# Minibinder swaps against a bacterial DUF5615 domain-containing protein

The target is a bacterial DUF5615 domain-containing protein: MTIALYMDEQVPKPITTGLRQRGVDVLTVQEDNHTGVLDPILLDRATELGRVIFSQDDDFLTEAHRRQAEGINFAGVIYTHQRNVSIGDCVRDLEVIAKASNPEDCANCVYYLPL

The starting minibinder is: SDAYEELKRYLKGRRFESDEELEQGAKRWLKENATMEEVIEVFKRAKKKAGSRNKSGLDLARFLRSQ

Folding the sequences together gives this model.
């Protein structure tokens, strides 16, 4: 079983395009009409949609860690620092996570890129 | 032909002076020696066994080296 992704507003479009070309199910914040929404609300939205959020914003990392500490459920976060990974490496690593995981593997977890 | 066991052998057979060096060694090995399907399988097996709520290339490398 694979997982579906929710792409944060700041994620470069080539990453989204590359993932779709590789058969990964992605939805962007823009496509979901949630641009400008606060990070905790976006994490709740991703969880409602059954999607793991991908972000380059460490505010998502902070919120995810808070939820882990407080026992608050979420569908999962995949994080990379903005300048640590090339577009191609992001696509490759996100494909790996998406195809190697099922939703229960990602629930309440944080994955760090690069892998 | 078993990338999981080959990566494990590589990590156990080499000295790494820091966690960063270990993580980069594992990442480089996978990029140079494994197909996408093999990387997915390595990640599947390590993830199933590791049990961490925070998952990274370092966690993978540490787990494999400890085996």
């Amino acid at each position: 079983m694979t997982i579906a992704l929710y792409m944060d507003e700041q994620v470069p479009k080539p990453i989204t395009t590359g993932l779709r070309q590789r058969g990964v199910d992605v939805l962007t914040v823009q496509e979901d009409n949630h641009t400008g929404v606060l990070d905790p609300i976006l994490l709740d939205r991703a969880t409602e949609l059954g999607r793991v959020i991908f972000s380059q914003d460490d505010d998502f990392l902070t919120e995810a860690h808070r939820r882990q500490a407080e026992g608050i459920n979420f569908a999962g976060v995949i994080y990379t620092h903005q300048r640590n990974v090339s577009i191609g490496d992001c696509v490759r690593d996100l494909e790996v996570i998406a195809k190697a995981s099922n939703p229960e593997d990602c629930a309440n977890c944080v994955y760090y890129l690069p892998l | 032909s078993d990338a999981y066991e080959e990566l494990k052998r590589y990590l156990k057979g080499r000295r790494f002076e820091s966690d960063e060096e270990l993580e980069q060694g594992a990442k480089r090995w996978l990029k140079e020696n494994a197909t996408m399907e093999e990387v997915i399988e390595v990640f599947k097996r390590a993830k199933k066994k590791a049990g961490s709520r925070n998952k990274s290339g370092l966690d993978l490398a540490r787990f494999l080296r400890s085996q």

Every structure here is modelled, and every effect on binding is a computational judgment of that modelled interface, not a measurement.

## Trial 1: N54H

The parent sequence, meaning the best design so far, is at this point the starting minibinder. Its loop residue Asn54, swapped here for histidine, hydrogen-bonds to target Gln68 and rests against target Tyr112. The variant is predicted to perform worse than the parent sequence. His54 keeps neither contact and only grazes target Tyr111, so the ring is probably a poor stand-in for the amide.

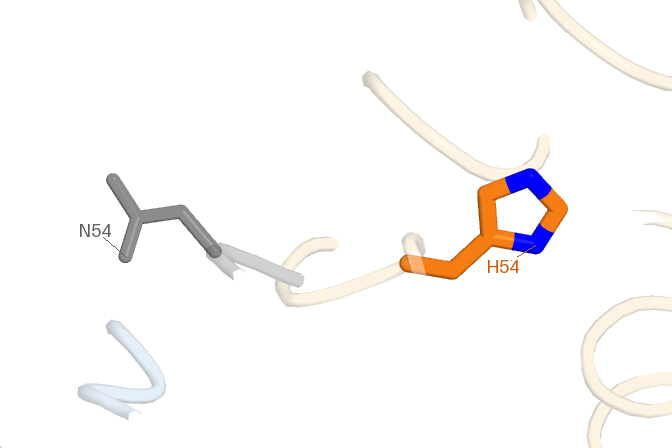
Close-up of N54H, with the old side chain gray and the new one orange; target residues, blue in close-ups, are too distant to appear here. Here and below, any dashes link polar atoms that lie close in one sampled model; the text counts only contacts that most of the models share.

## Trial 2: K55A

Alanine replaces the binder's loop residue Lys55, which lies against target Tyr111 and pairs its backbone with target Val110 and Tyr112. In predicted binding, the advantage goes to the parent sequence. Ala55 still meets Tyr111, but the backbone pairing disappears, the binder shifts, and its Lys47 comes off Tyr111. A methyl group may be too small to keep the loop seated.

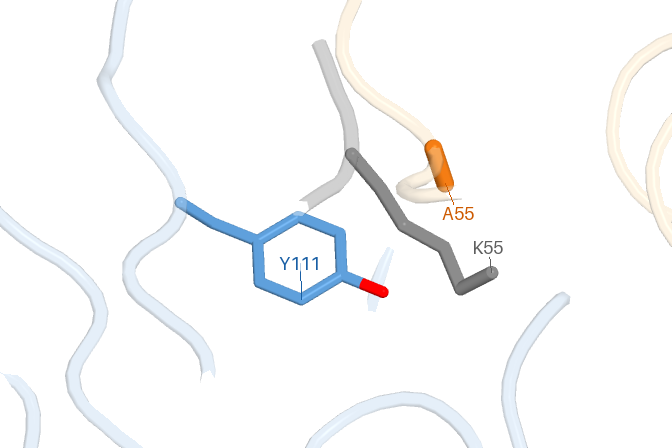
K55A beside target Tyr111, with the old binder overlaid on the new pose.

## Trial 3: K27M

Lys27, in binder helix 2, leans on target Pro114 and is swapped for methionine. The computed comparison with the parent sequence comes out even, and ties, like losses, are not carried forward. Met27 settles against target Leu115 as the binder shifts. Binder Ile40 leaves target Val96, and binder Lys55 loses its hold on target Tyr111 and Tyr112, which may cancel any benefit.

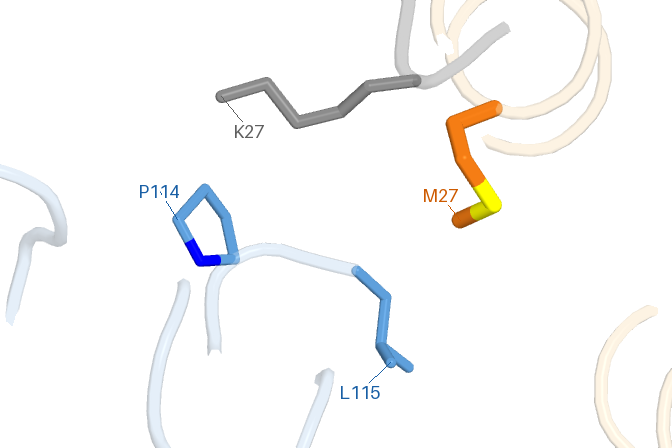
K27M with target Pro114 and Leu115.

## Trial 4: E23R

Glu23, in binder helix 2, only brushes target Pro114. Given arginine here, the binder is expected to bind better, and E23R joins the parent sequence. Arg23 hydrogen-bonds to the backbone of target Leu115. Binder Lys48 gains a salt bridge to target Asp105, while binder Lys47 gains packing against target Ala100 but loses its hydrogen bond to target Ser101. Leu115 ends the target chain, so removing a negative charge near its terminal carboxylate is a plausible source of the gain.

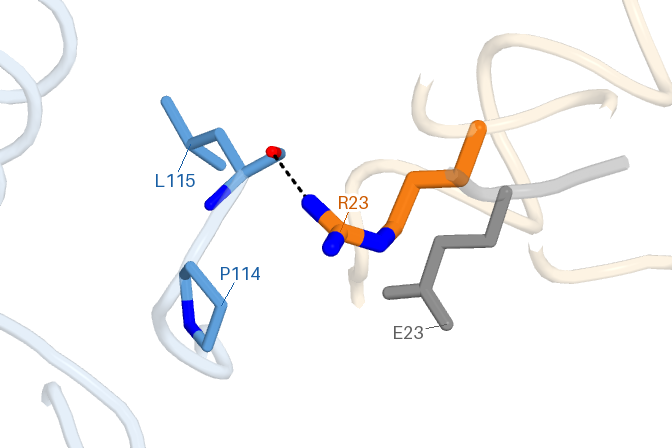
E23R with target Pro114 and Leu115.

## Trial 5: F43M

Phe43, in binder helix 3, covers a hydrophobic patch of target Val96, Ile97, Ala100, Tyr111 and Leu115. Should methionine take its place, the target is predicted to be held equally tightly. Met43 retains Val96, Ala100 and Leu115, although binder Lys47 no longer nestles against target Ala100 and Ser101. A flexible nonpolar chain apparently covers enough of the patch to substitute for the ring.

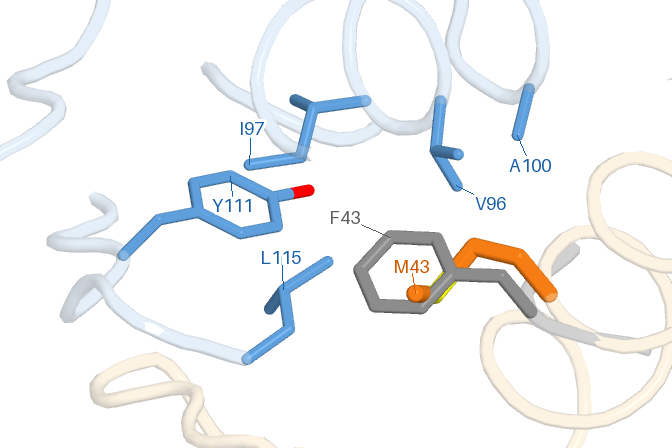
F43M with target Val96, Ile97, Ala100, Tyr111 and Leu115.

## Trial 6: K55Y

Tyrosine replaces binder Lys55, which lies along target Cys109 and Tyr111 and makes backbone hydrogen bonds with target Val110 and Tyr112. The variant ties with the parent sequence on predicted affinity. Tyr55 only skims target Tyr111 and Leu115, but binder Arg53 picks up contact with target Asp105 and a hydrogen bond to the backbone of target Ala107. These may make up for the lost pairing.

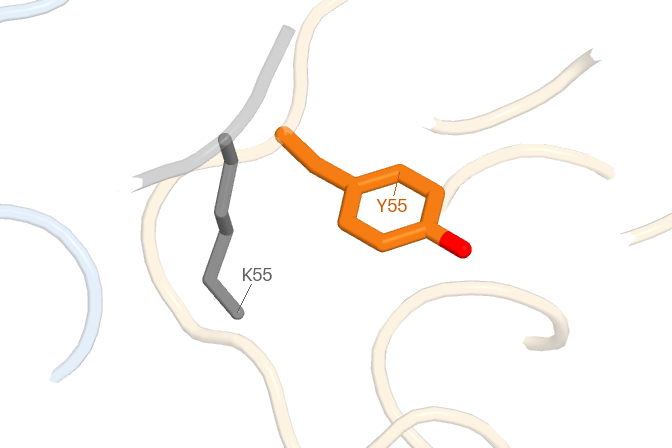
K55Y, with the old binder overlaid on the new pose and no target residue near enough to draw.

## Trial 7: M36K

Met36, in binder helix 3, sits against target Glu95 and Val96 and becomes lysine. In the prediction, this variant performs worse than the parent sequence. Lys36 forms a salt bridge with Glu95 but gives up Val96. Binder Arg23 and Lys48 also lose their links to target Leu115 and Asp105, respectively. The new charge pair seems not to repay these combined losses.

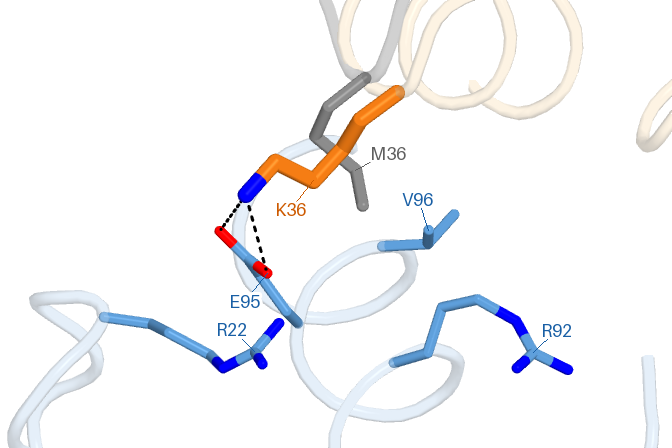
M36K with target Arg22, Arg92, Glu95 and Val96.

## Trial 8: I40F

Phenylalanine replaces Ile40 of binder helix 3, which contacts target Lys99 and Ala100. For modelled binding, I40F versus the parent sequence is a tie. The ring spreads over target Glu95, Val96 and Lys99, while binder Met36 loses Glu95 and Val96. The larger residue appears to take over its neighbour's surface with little net gain.

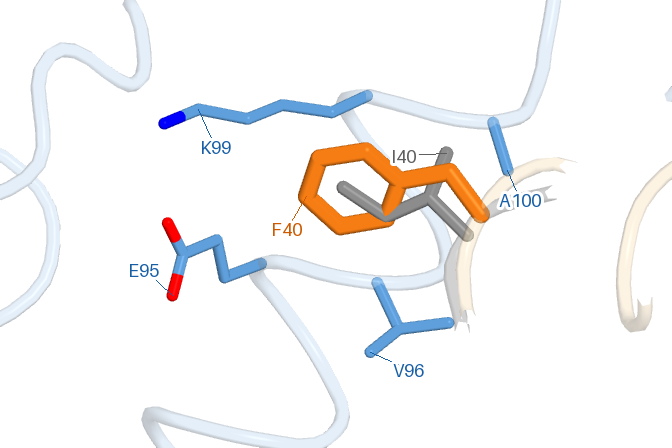
I40F with target Glu95, Val96, Lys99 and Ala100.

## Trial 9: G57Y

Gly57, in binder helix 4, has only glancing contact with target Pro114 and Leu115 and is swapped for tyrosine. The computed result is better binding, and G57Y is carried forward alongside E23R. Tyr57 presses against Leu115 and forms a backbone-to-backbone hydrogen bond with it, as binder Phe43 loses that residue. Binder Lys47 trades its hydrogen bond to target Ala100 for bonds to target Ser101 and Tyr111. Replacing a flexible glycine may steady the helix where it meets the target's chain end.

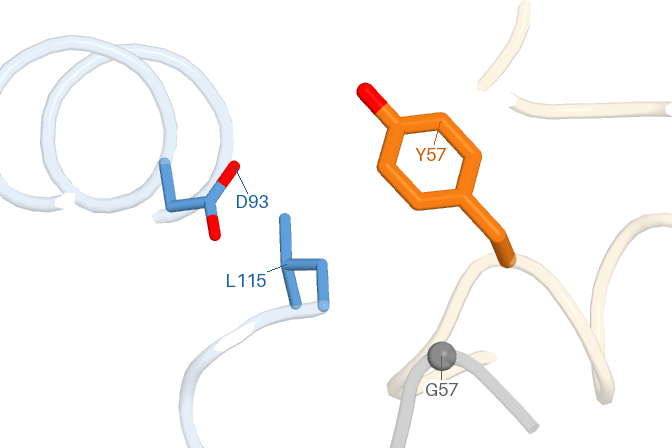
G57Y with target Asp93 and Leu115.

## Trial 10: N54I

In the current parent sequence, loop residue Asn54 has no lasting contact with the target. With isoleucine in its place, the target is expected to be held more tightly, so N54I is kept. Ile54 merely grazes target Tyr111. Binder Lys47 now touches target Ser101 without a hydrogen bond, and binder Lys55 loses a hydrogen bond to the backbone of target Val110. These contacts do not explain the gain.

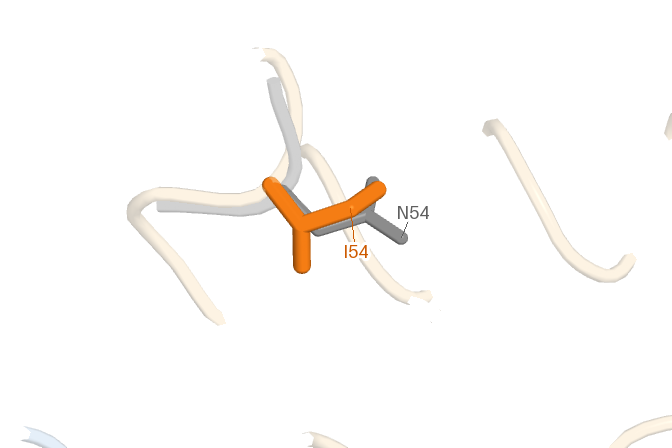
N54I, with no target residue near enough to draw.

## Trial 11: R23K

Binder Arg23, now only lightly touching target Pro114 and Leu115, becomes lysine. The variant is predicted to perform on par with the parent sequence. Lys23 keeps the positive charge and a faint contact with Leu115, suggesting that arginine's guanidinium group is dispensable.

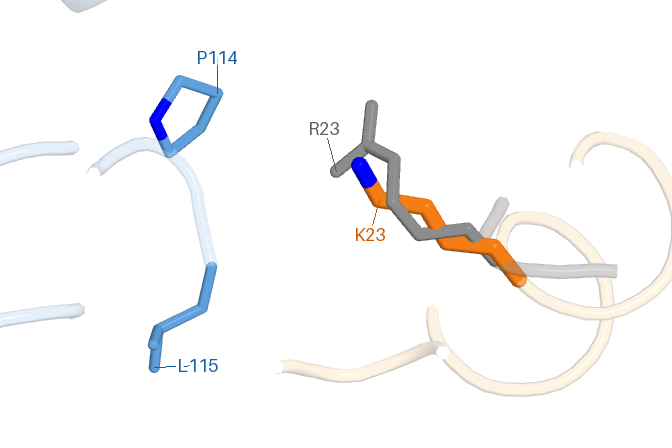
R23K with target Pro114 and Leu115.

## Trial 12: R23N

Asparagine replaces the same binder Arg23, at the fringe of target Pro114 and Leu115. Neither variant nor parent sequence has the advantage in predicted binding. Asn23 just reaches Leu115. Since a neutral residue serves as well, the E23R gain probably owes more to losing glutamate than to adding a positive charge.

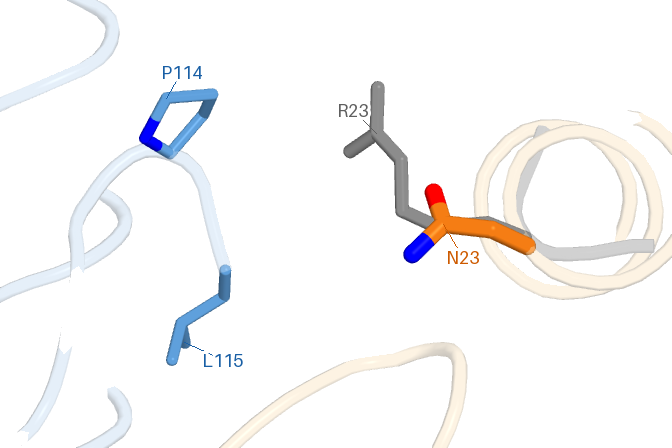
R23N with target Pro114 and Leu115.

## Trial 13: L58P

Leu58, in binder helix 4, makes marginal contact with target Leu115 and is swapped for proline. Computed binding is equivalent to that of the parent sequence. Pro58 keeps the same light contact. Proline usually disrupts helices but is often tolerated in their first turn, which may be the case here.

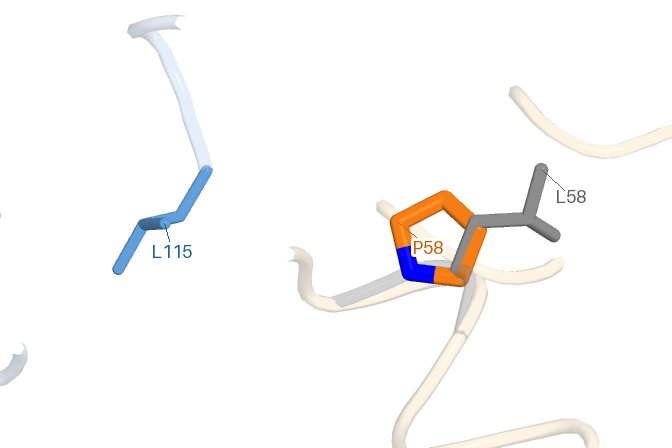
L58P with target Leu115.

## Trial 14: K44H

Lys44, in binder helix 3, rests on target Ala100. Given histidine instead, the binder is expected to bind no differently. His44 rests on the same alanine, so this contact seems to need neither lysine's length nor its full charge.

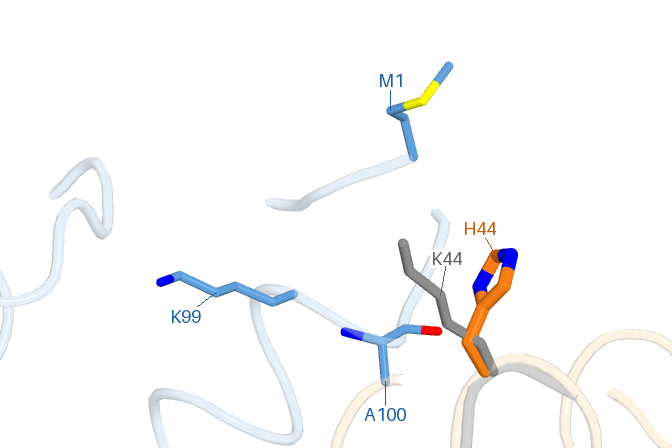
K44H with target Met1, Lys99 and Ala100.

## Trial 15: K55V

Binder Lys55 still lies against target Tyr111. Should valine replace it, the modelled hold on the target weakens. Val55 keeps that contact, but binder Lys47 loses its hydrogen bond to Tyr111 and bonds instead to target Ser101 and Asp105. Binder Lys31 also ends up near the like-charged target Arg92. As with alanine, a short side chain may seat the loop less well, with effects beyond the swapped position.

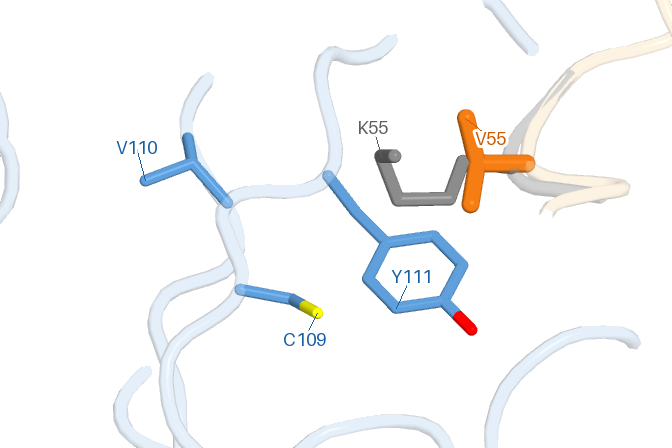
K55V with target Cys109, Val110 and Tyr111.

## Trial 16: M36R

Arginine replaces binder Met36, which now spans target Arg92, Glu95 and Val96. On predicted affinity, the variant draws with the parent sequence. Arg36 lies against Glu95 and forms a salt bridge with it, but also approaches the target's positive Arg22 and Lys99. Attraction and repulsion may roughly cancel. Lysine's poorer showing comes from a different parent sequence and involves losses elsewhere that are absent here.

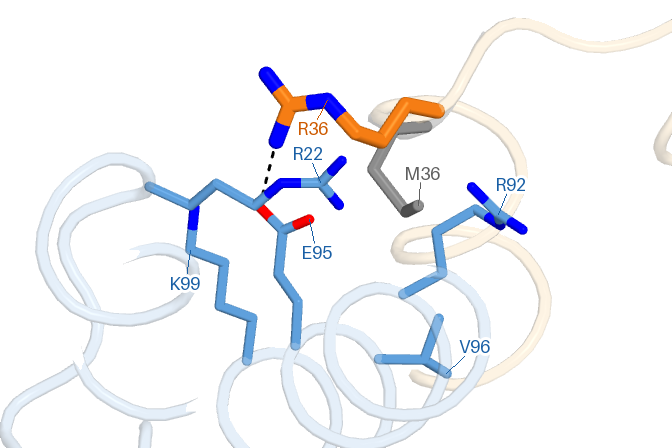
M36R with target Arg22, Arg92, Glu95, Val96 and Lys99.

## Trial 17: Y57L

Binder Tyr57, which holds target Leu115 through packing and a backbone hydrogen bond, becomes leucine. The computed comparison with the parent sequence is level. Leu57 keeps the backbone bond without the packing, and binder Arg23 regains its hydrogen bond to Leu115. Backbone positioning therefore seems to matter more than the aromatic ring.

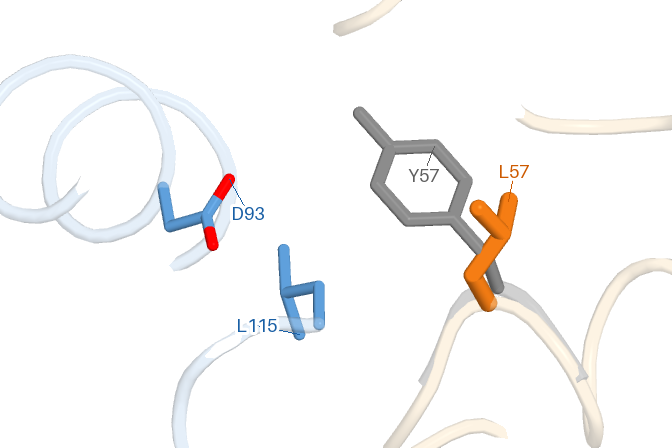
Y57L with target Asp93 and Leu115.

## Trial 18: M36L

Binder Met36 lies across target Arg92, Glu95 and Val96. With leucine here, the binder is predicted to bind about as well as the parent sequence. Leu36 only brushes Glu95 and Val96, which suggests that methionine's close fit is not essential.

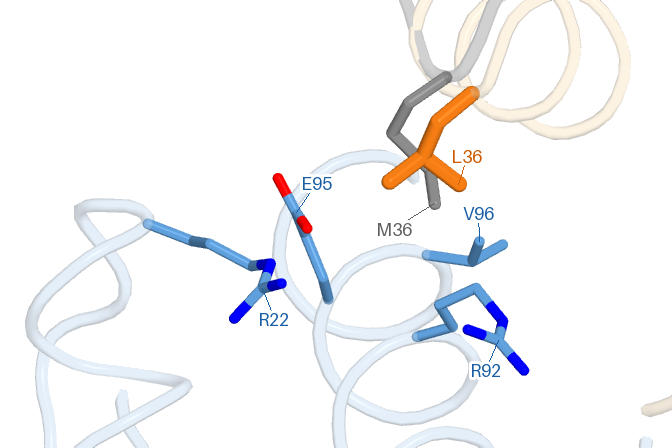
M36L with target Arg22, Arg92, Glu95 and Val96.

## E23R+N54I+G57Y

The best design overall carries E23R+N54I+G57Y and is predicted to bind far better than the starting minibinder.

Its sequence is: SDAYEELKRYLKGRRFESDEELRQGAKRWLKENATMEEVIEVFKRAKKKAGSRIKSYLDLARFLRSQ

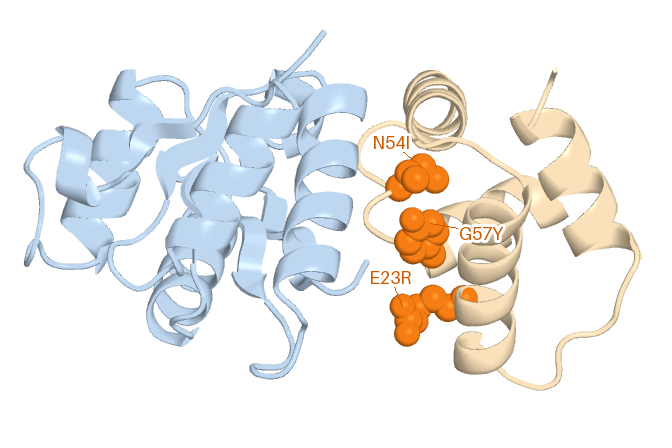
The whole final complex, with the target pale blue, the binder pale orange and the E23R+N54I+G57Y side chains as orange spheres.

## What this target wants from a binder

The predictions favor a nonpolar face on binder helix 3, where Met36, Ile40 and Phe43 gather around target Val96 and Lys44 rests on target Ala100. Exact shape appears flexible, as M36L, I40F, F43M and K44H each tie. Further along, binder Lys47 hydrogen-bonds to target Tyr111, binder Lys55 lies against that ring, and binder Ser52 meets target Asp105. Position 55 does best with a long or large side chain, lysine or tyrosine.

Near the target's terminal Leu115, the predictions favor tyrosine or leucine at binder position 57, each making a backbone hydrogen bond, and a positive or neutral polar residue at 23. Isoleucine is preferred at binder position 54, for reasons the contacts leave open.

The binder residues they disfavor are glutamate at 23, glycine at 57 and alanine or valine at 55, along with histidine at 54 and lysine at 36 in the backgrounds tried. A salt bridge from position 36 to target Glu95 brings no predicted gain over nonpolar packing.